The starting design is a 92-residue minibinder with four helices, modelled against a Halapricum desulfuricans lipoprotein with a conserved Yx(FWY)xxD motif.

Starting design: SLKEEFRKIMKEFKKVLEKLGTKEKDIKAALKFLRKIYEKYKDSPEFGLKVNEYMHWVIMYKAKKKGVPEEELKEIDKAFKENEEELRREIQ

Target: MEPTRRQFLGTAVLAAAVTGCSGRDRSNPTTDDVTVSVRSTDDHDDILVGPDEMTLYMFAPDEDAGGSTCYDACAATWPPLTVAESPSAADNVTATLSTITRDDGSTQVLAGEWPLYYYGGDDSPGDVDGQGIDDEWYVLQPDGSPLREPPTTDDGGGIGY

Here is the predicted structure of the unmutated complex.
């Protein structure tokens, strides 16, 4: 093993310096009757949210994949929105909801063509910290279309402000 | 202390992301995510696992997009998986 390659990988193992922890996956709560609903934001019109009003996202690489491409550590950072059997929608959700079966047997909700996810970096309802990450993660509008207005290098520049 | 070790981890993570050509906005998002893990899990036995898991995903994804050779990707993946196994044993 080359020392320089180990030192590069060594930065990856710095996480070993943190204390250990126990991991337990939590199922989505289903305390209310609605799987997907709408929340209005000041910076975005209306966006899809899950049962605890946490923001939902799509992942652009899923578009042509025939399902989710986000597994393992990706799914730990972006947990899929899952249901036991069938999703339900609030009255103002115009997207068609459907499901896919993930490789682990869980049932993930889709809005339109997009498998739905939470973002682990969101702490509270109203957080949209996942918007535009990697130019691949975006919130969804009530009709299931992505809201692709991220702060990117292509944010329209030229005219002003 | 845990805080000092976490700050070292954040500095090294940033360096790795820079070497992988990560856009500044995405480096900022990744560091913000790590700080949220710290604040949420610093008193939890899950802390190390959550940090390792997040960094594993981000680094593998960015390395693949950068075109890092497959042999090196396997070495990086193995290092993170071995660290995960060690952290899980320490919890049990």
């Amino acid at each position: 093993m080359e020392p320089t390659r180990r030192q590069f990988l060594g930065t990856a193992v710095l996480a070993a310096a943190v204390t250990g922890c126990s991991g337990r996956d939590r199922s989505n709560p289903t305390t209310d009757d609605v799987t997907v609903s709408v929340r209005s934001t000041d910076d975005h019109d209306d966006i899809l949210v899950g049962p605890d009003e946490m923001t939902l996202y799509m992942f652009a690489p899923d578009e042509d994949a025939g399902g989710s491409t986000c597994y393992d550590a990706c799914a730990a950072t972006w947990p899929p929105l899952t249901v036991a059997e069938s999703p339900s929608a609030a009255d103002n959700v115009t997207a068609t909801l459907s499901t896919i079966t993930r490789d682990d047997g869980s049932t993930q909700v889709l809005a339109g063509e997009w498998p739905l996810y939470y973002y682990g970096g969101d702490d509270s309802p109203g957080d949209v910290d996942g918007q535009g990450i990697d130019d691949e993660w975006y919130v969804l509008q009530p009709d299931g279309s992505p809201l692709r207005e991220p702060p990117t290098t292509d944010d329209g520049g030229g005219i002003g402000y | 202390s845990l805080k000092e070790e976490f700050r070292k981890i954040m500095k090294e993570f940033k360096k790795v992301l820079e070497k992988l050509g990560t856009k500044e906005k995405d480096i900022k998002a990744a560091l913000k995510f790590l700080r949220k893990i710290y604040e949420k899990y610093k008193d939890s036995p899950e802390f190390g696992l959550k940090v390792n898991e997040y960094m594993h995903w981000v680094i593998m994804y960015k390395a693949k997009k950068k075109g890092v050779p497959e042999e090196e990707l396997k070495e990086i993946d193995k290092a993170f998986k071995e660290n995960e196994e060690e952290l899980r044993r320490e919890i049990q």

The binder's second and third helices set aromatic side chains, F33, Y54 and W57, around target T77. Binder lysines pair with a series of target acids: D123, D129, D134, D135 and E136. The loop joining these two helices runs beside target C21 to R24, while the first and fourth helices lean on the target's largely hydrophobic N-terminal segment. All structures and outcomes here are computed predictions, and none has been checked by experiment.

Each candidate is built on the current lead and compared with it, beginning with the starting design.

## Candidate 1

K25→G + K62→A + I91→K underperforms in silico. In the current lead, K25 forms a salt bridge with target D135 and a hydrogen bond to the target's G132 backbone, while K62 pairs with target D134. I91, near the binder's end, only grazes the target. The candidate cannot be placed reliably. Lost charge pairing is a plausible cause, though glycine may also destabilize helix 2.

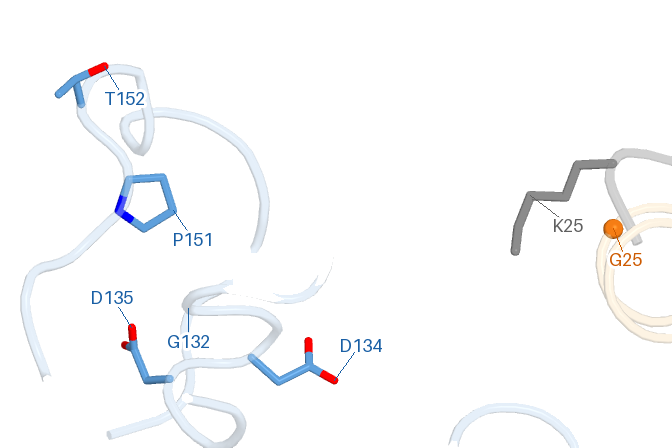
Binder K25→G near target G132, D134 and D135, with the old side chain gray, the new residue orange and the target blue. These views use one predicted model apiece and draw its polar contacts as dashes; a bond that most other predictions lack is treated as absent in the text.

## Candidate 2

E46→S leaves the prediction essentially unchanged and is not kept. This loop glutamate rests against target S22 and G23 and hydrogen-bonds to the target's R24 backbone. Serine makes no lasting contact, and the binder shifts, giving up contacts with target L9, T11 and A15. The glutamate therefore appears dispensable.

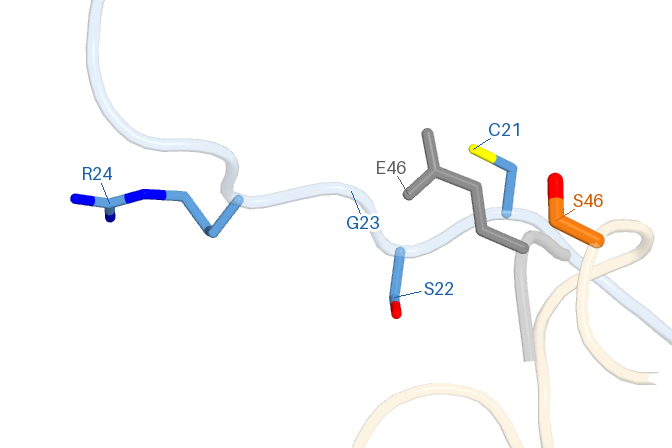
Binder E46→S beside target C21, S22, G23 and R24.

## Candidate 3

With L2→I, the design performs about as well in silico as the current lead, which stays. L2, at the start of helix 1, only brushes target V18 and T19. In a shifted pose, isoleucine lies against target F8, but binder I76 leaves that same ring and other contacts lapse. Gain and loss may simply cancel.

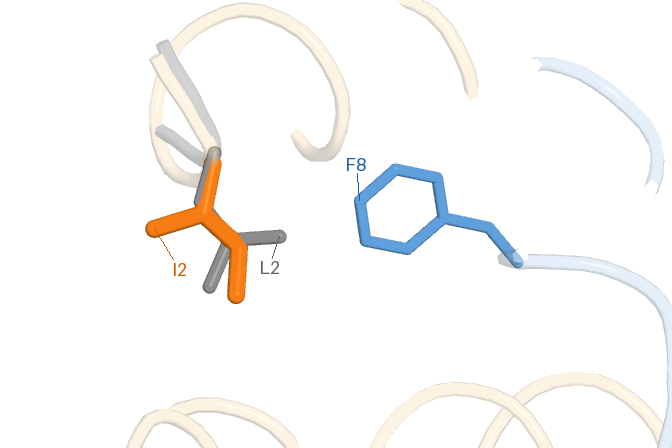
Binder L2→I near target F8, with the old binder overlaid on the new pose.

## Candidate 4

E46→K + Y61→E + E71→R is less likely to bind, by the model, and yields no dependable pose. Y61 on helix 3 normally lies against target F59 and hydrogen-bonds to target E136. A glutamate there would face another acid, and a lysine at binder position 46 would approach target R24. Either repulsion could contribute. Binder E71 has no stable contact to lose.

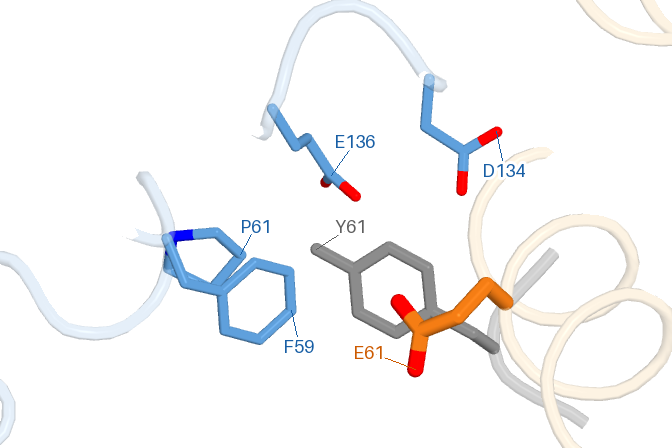
Binder Y61→E among target F59, D134 and E136.

## Candidate 5

E90→S is level with the current lead by the score and is not adopted. Neither side chain engages the target from this spot near the end of helix 4. Binder N52 and E75 lose their contacts with target A15 and L9, which suggests that those contacts contribute little.

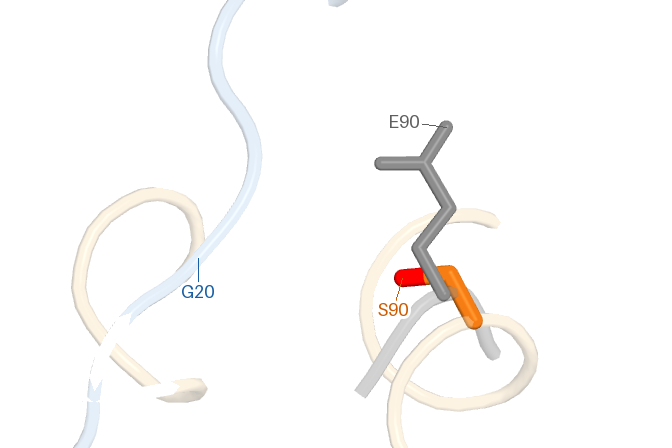
Binder E90→S shown with target G20.

## Candidate 6

F33→S + E46→I is expected to be a weaker binder. F33 on helix 2 covers a patch formed by target T77, Y119, G120 and G121. Glycines leave backbone exposed for a flat ring to rest on, and serine is too small to cover it. That loss may explain why no convincing complex forms, although the loop substitution is not tested alone.

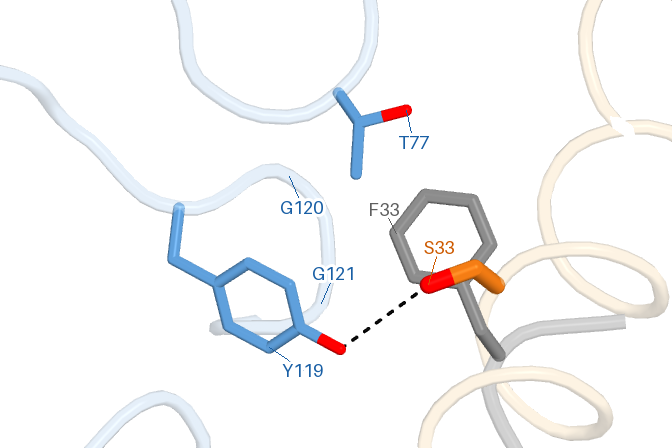
Binder F33→S at target T77, Y119, G120 and G121.

## Candidate 7

The combination K25→G + D26→I + S44→D is inferior by the score, and its placement is uncertain. Binder D26 sits close to the like charge of target D134, but it also hydrogen-bonds to that residue's backbone, so isoleucine would remove the bond along with the repulsion. The K25 salt bridge goes too, and a charge arrives where S44 skims target G20 and C21. These effects cannot be separated.

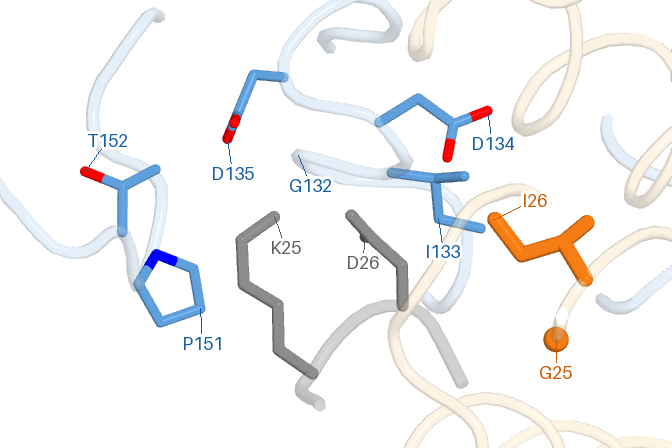
Binder K25→G + D26→I overlaid on the earlier pose, near target G132 to D135.

## Candidate 8

E46→Q + E75→H makes no appreciable difference in silico, so the current lead stands. E46 had touched target S22 to R24, and E75 on helix 4 had touched target L9. Neither replacement holds a contact, and the binder shifts away from target T11, L14 and V18. The model seems to accept several arrangements of this N-terminal region.

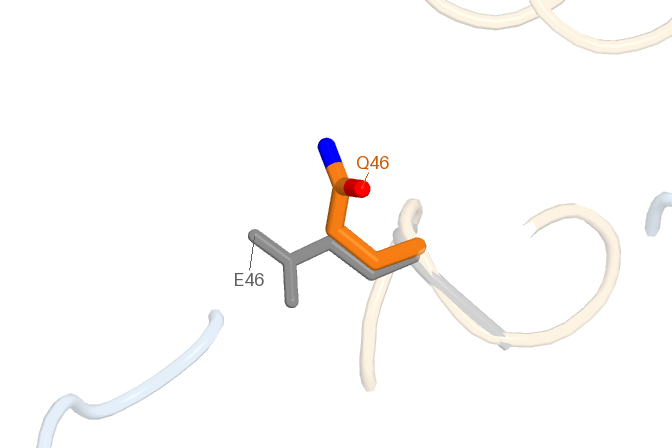
Binder E46→Q, with the old binder overlaid on the new pose and no target residue near enough to draw.

## Candidate 9

The model rates E46→L + Y54→T + Y61→W as less likely to bind and finds no reliable placement. Threonine removes the ring that Y54 lays on target T77 and is less suited to a helix. Tryptophan keeps binder position 61 aromatic, but is bulkier and lacks tyrosine's hydroxyl for target E136. Either helix 3 change could be responsible, with or without the loop leucine.

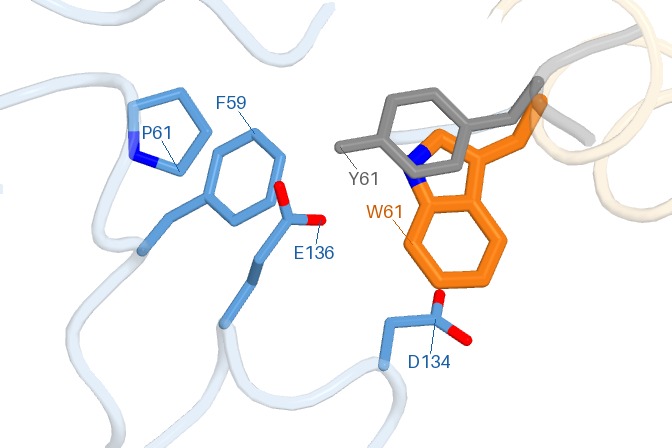
Binder Y61→W overlaid on the earlier pose, near target F59, D134 and E136.

## Candidate 10

K25→S + A29→L underperforms the current lead in silico. Serine cannot replace the salt bridge from K25 to target D135. One helical turn away, the small A29 fits against target I133, where leucine may be crowded. Both explanations remain inferences, since the candidate has no trustworthy pose.

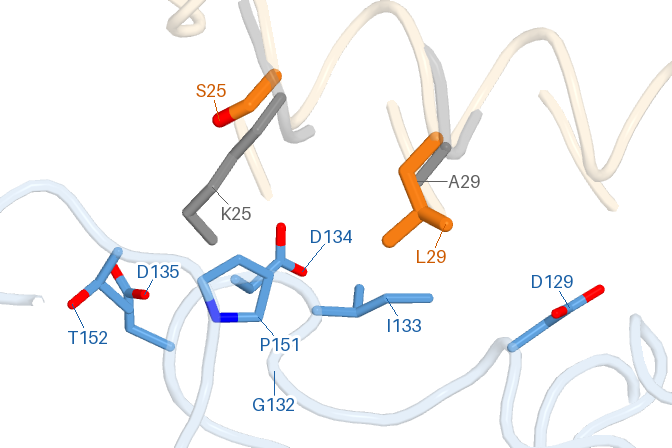
Binder K25→S + A29→L overlaid on the earlier pose, near target G132, I133 and D135.

## Candidate 11

Weaker binding is expected from E12→M + F33→K + N52→K. Binder E12 and N52 normally touch target L14 and A15, contacts that earlier candidates shed without penalty. Suspicion thus falls on trading the flat F33 ring for a flexible, charged lysine, but the model offers no firm pose to support this.

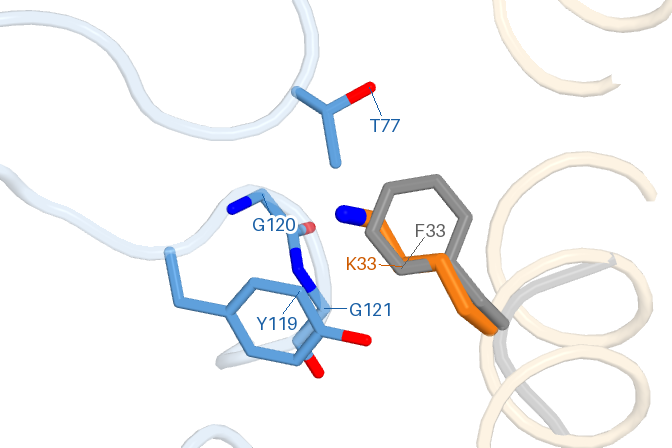
Binder F33→K overlaid on the earlier pose, at target T77 and Y119 to G121.

## Candidate 12

By the score, I9→Y + K62→N is inferior. I9 on helix 1 lightly touches target L14 and V18, and a larger tyrosine may not fit there. Asparagine removes the charge that K62 offers target D134. The complex becomes uncertain, as it does in the earlier candidate lacking this lysine, though neither isolates its role.

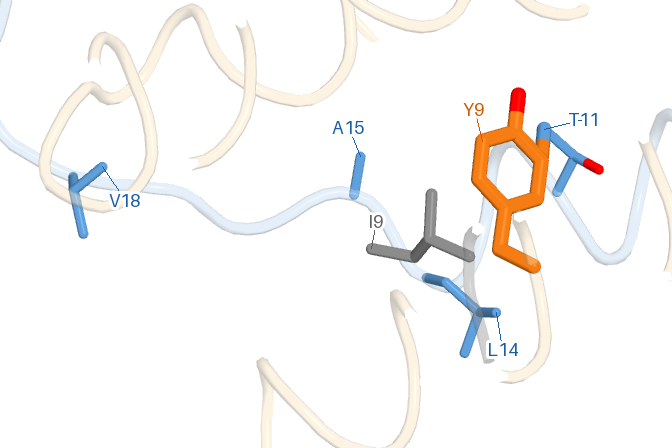
Binder I9→Y near target T11, L14, A15 and V18.

## Candidate 13

K50→D outperforms the current lead in silico by a wide margin and takes its place. K50, early in helix 3, has no persistent target contact. Aspartate nestles against target S22 and forms a salt bridge with target R24. Elsewhere, binder L87 gains target A16 while binder E75 releases target L9.

This single substitution earns the credit. The likely reason is local charge complementarity: much of the site is acidic, but this target loop presents an arginine, which an aspartate attracts and a lysine would repel.

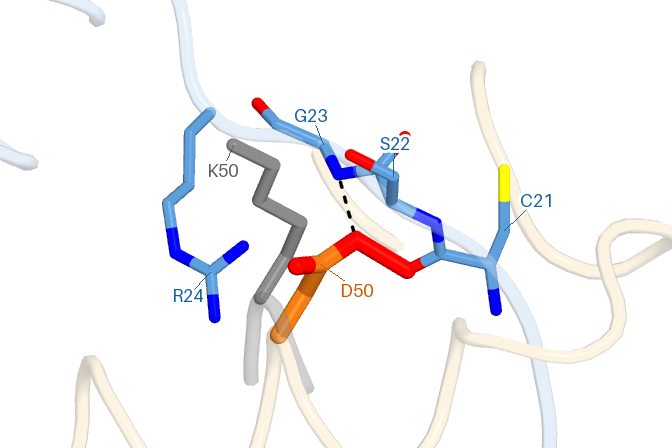
Binder K50→D beside target C21, S22, G23 and R24.

## Candidate 14

Added to the current lead, now carrying D50, K19→E + P69→V + E72→Q is predicted to bind more weakly. Binder K19 hydrogen-bonds to target Q7, whereas glutamate merely grazes target P3. Binder Q72 gains a hydrogen bond to the backbone of target M1, and loop position 69 stays out of contact. The pose shifts and binder L87 leaves target A16, so the new bond apparently fails to offset the losses.

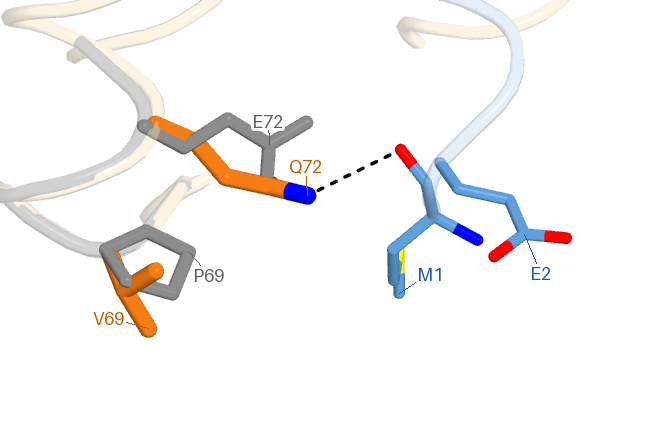
Binder E72→Q + P69→V with target M1 and E2, the old binder overlaid on the new pose.

## Candidate 15

F33→Y + P45→L is far inferior by the score, with no credible pose. Tyrosine adds a hydroxyl to a ring that now touches target R24 as well as its usual patch. Leucine replaces a rigid loop proline that skims target T19 to C21. Crowding or a loosened loop is possible, but the contacts do not explain so large a drop.

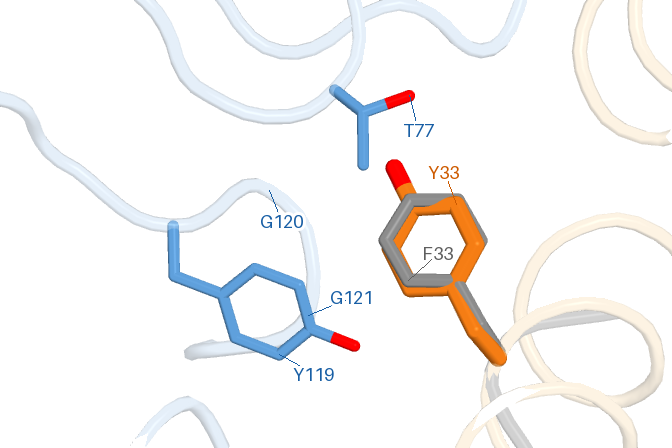
Binder F33→Y overlaid on the earlier pose, at target T77 and Y119 to G121.

## Candidate 16

E46→F + Y61→R is expected to be a stronger binder and becomes the current lead. Arginine turns the hydrogen bond with target E136 into a salt bridge, which neither glutamate nor tryptophan could offer. F46 lies against target G20 and C21, keeping the backbone hydrogen bond to the former and adding one to the latter. Binder F47 and G48 also pair with the backbone of target T19. Better charge matching and closer loop pairing may both help.

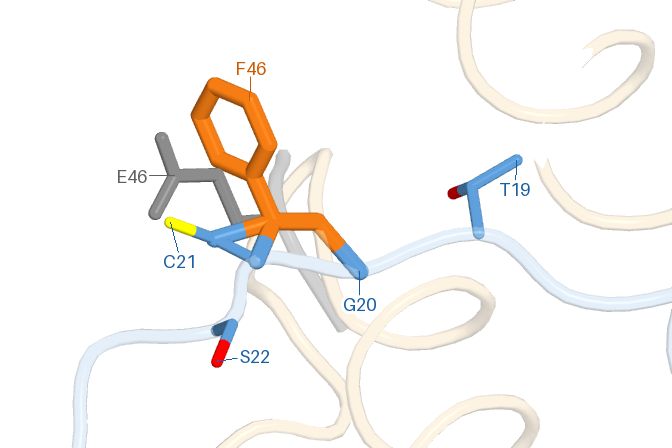
Binder E46→F beside target T19, G20, C21 and S22.

## Candidate 17

F33→Y + I37→F + P45→L is more likely to bind, by the model, and is carried forward. Y33 keeps the patch at target T77 and Y119 to G121 but leaves target R24. F37 makes no lasting contact where I37 had brushed that arginine, and L45 retains a backbone hydrogen bond with target G20. As the pose shifts, binder K36 settles against target D123 and binder F46 loses its backbone bond to target G20.

Two of these substitutions fare badly in candidate 15. The difference may come from F37, from the inherited F46 and R61, or from both, and the contacts do not settle it. A substitution's value can depend on the sequence around it.

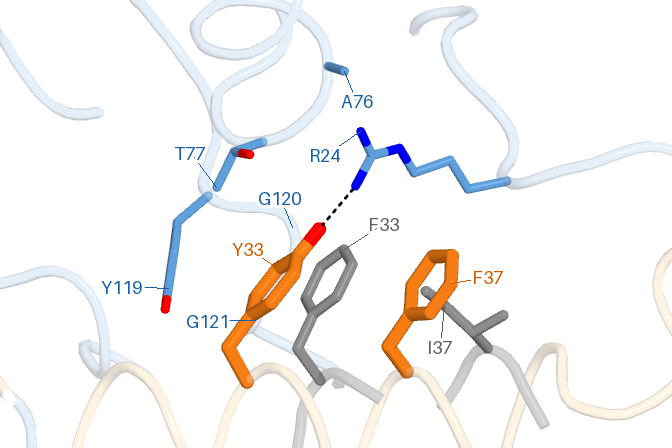
Binder F33→Y + I37→F near target R24, T77 and Y119 to G121.

## The resulting design

Candidate 17 is the best overall and far outperforms the start in silico, with a confidently predicted interface. It carries F33→Y + I37→F + P45→L + E46→F + K50→D + Y61→R.

Final sequence: SLKEEFRKIMKEFKKVLEKLGTKEKDIKAALKYLRKFYEKYKDSLFFGLDVNEYMHWVIMRKAKKKGVPEEELKEIDKAFKENEEELRREIQ

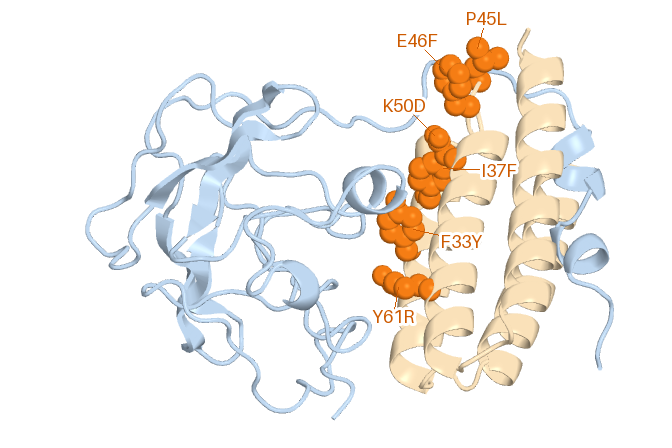
The whole final complex, with the target pale blue, the binder pale orange and side chains that differ from the start as orange spheres.

The predictions favor an aromatic center: a ring at binder position 33 over target T77 and Y119 to G121, Y54 against target T77, and W57 among target A73, C74, T77 and W78. W57 is never varied, so its role rests on contacts alone.

They also favor charges matched to each part of the site. Binder K23, K25, K32, K36, K40, R61, K62 and K65 meet the target's acids, while aspartate at position 50, which pairs with target R24 when introduced, gives the clearest single gain. The binder's loop at positions 43 to 45 pairs with target T19 to C21 mainly through backbone, and hydrophobic binder residues such as V16, I59 and F80 cover target F8.

The changes to avoid, all inferred from combined substitutions, are removing K25 or K62, replacing the rings at 33 or 54 with nonaromatic side chains, enlarging A29, and placing an acid at binder position 61 opposite target E136.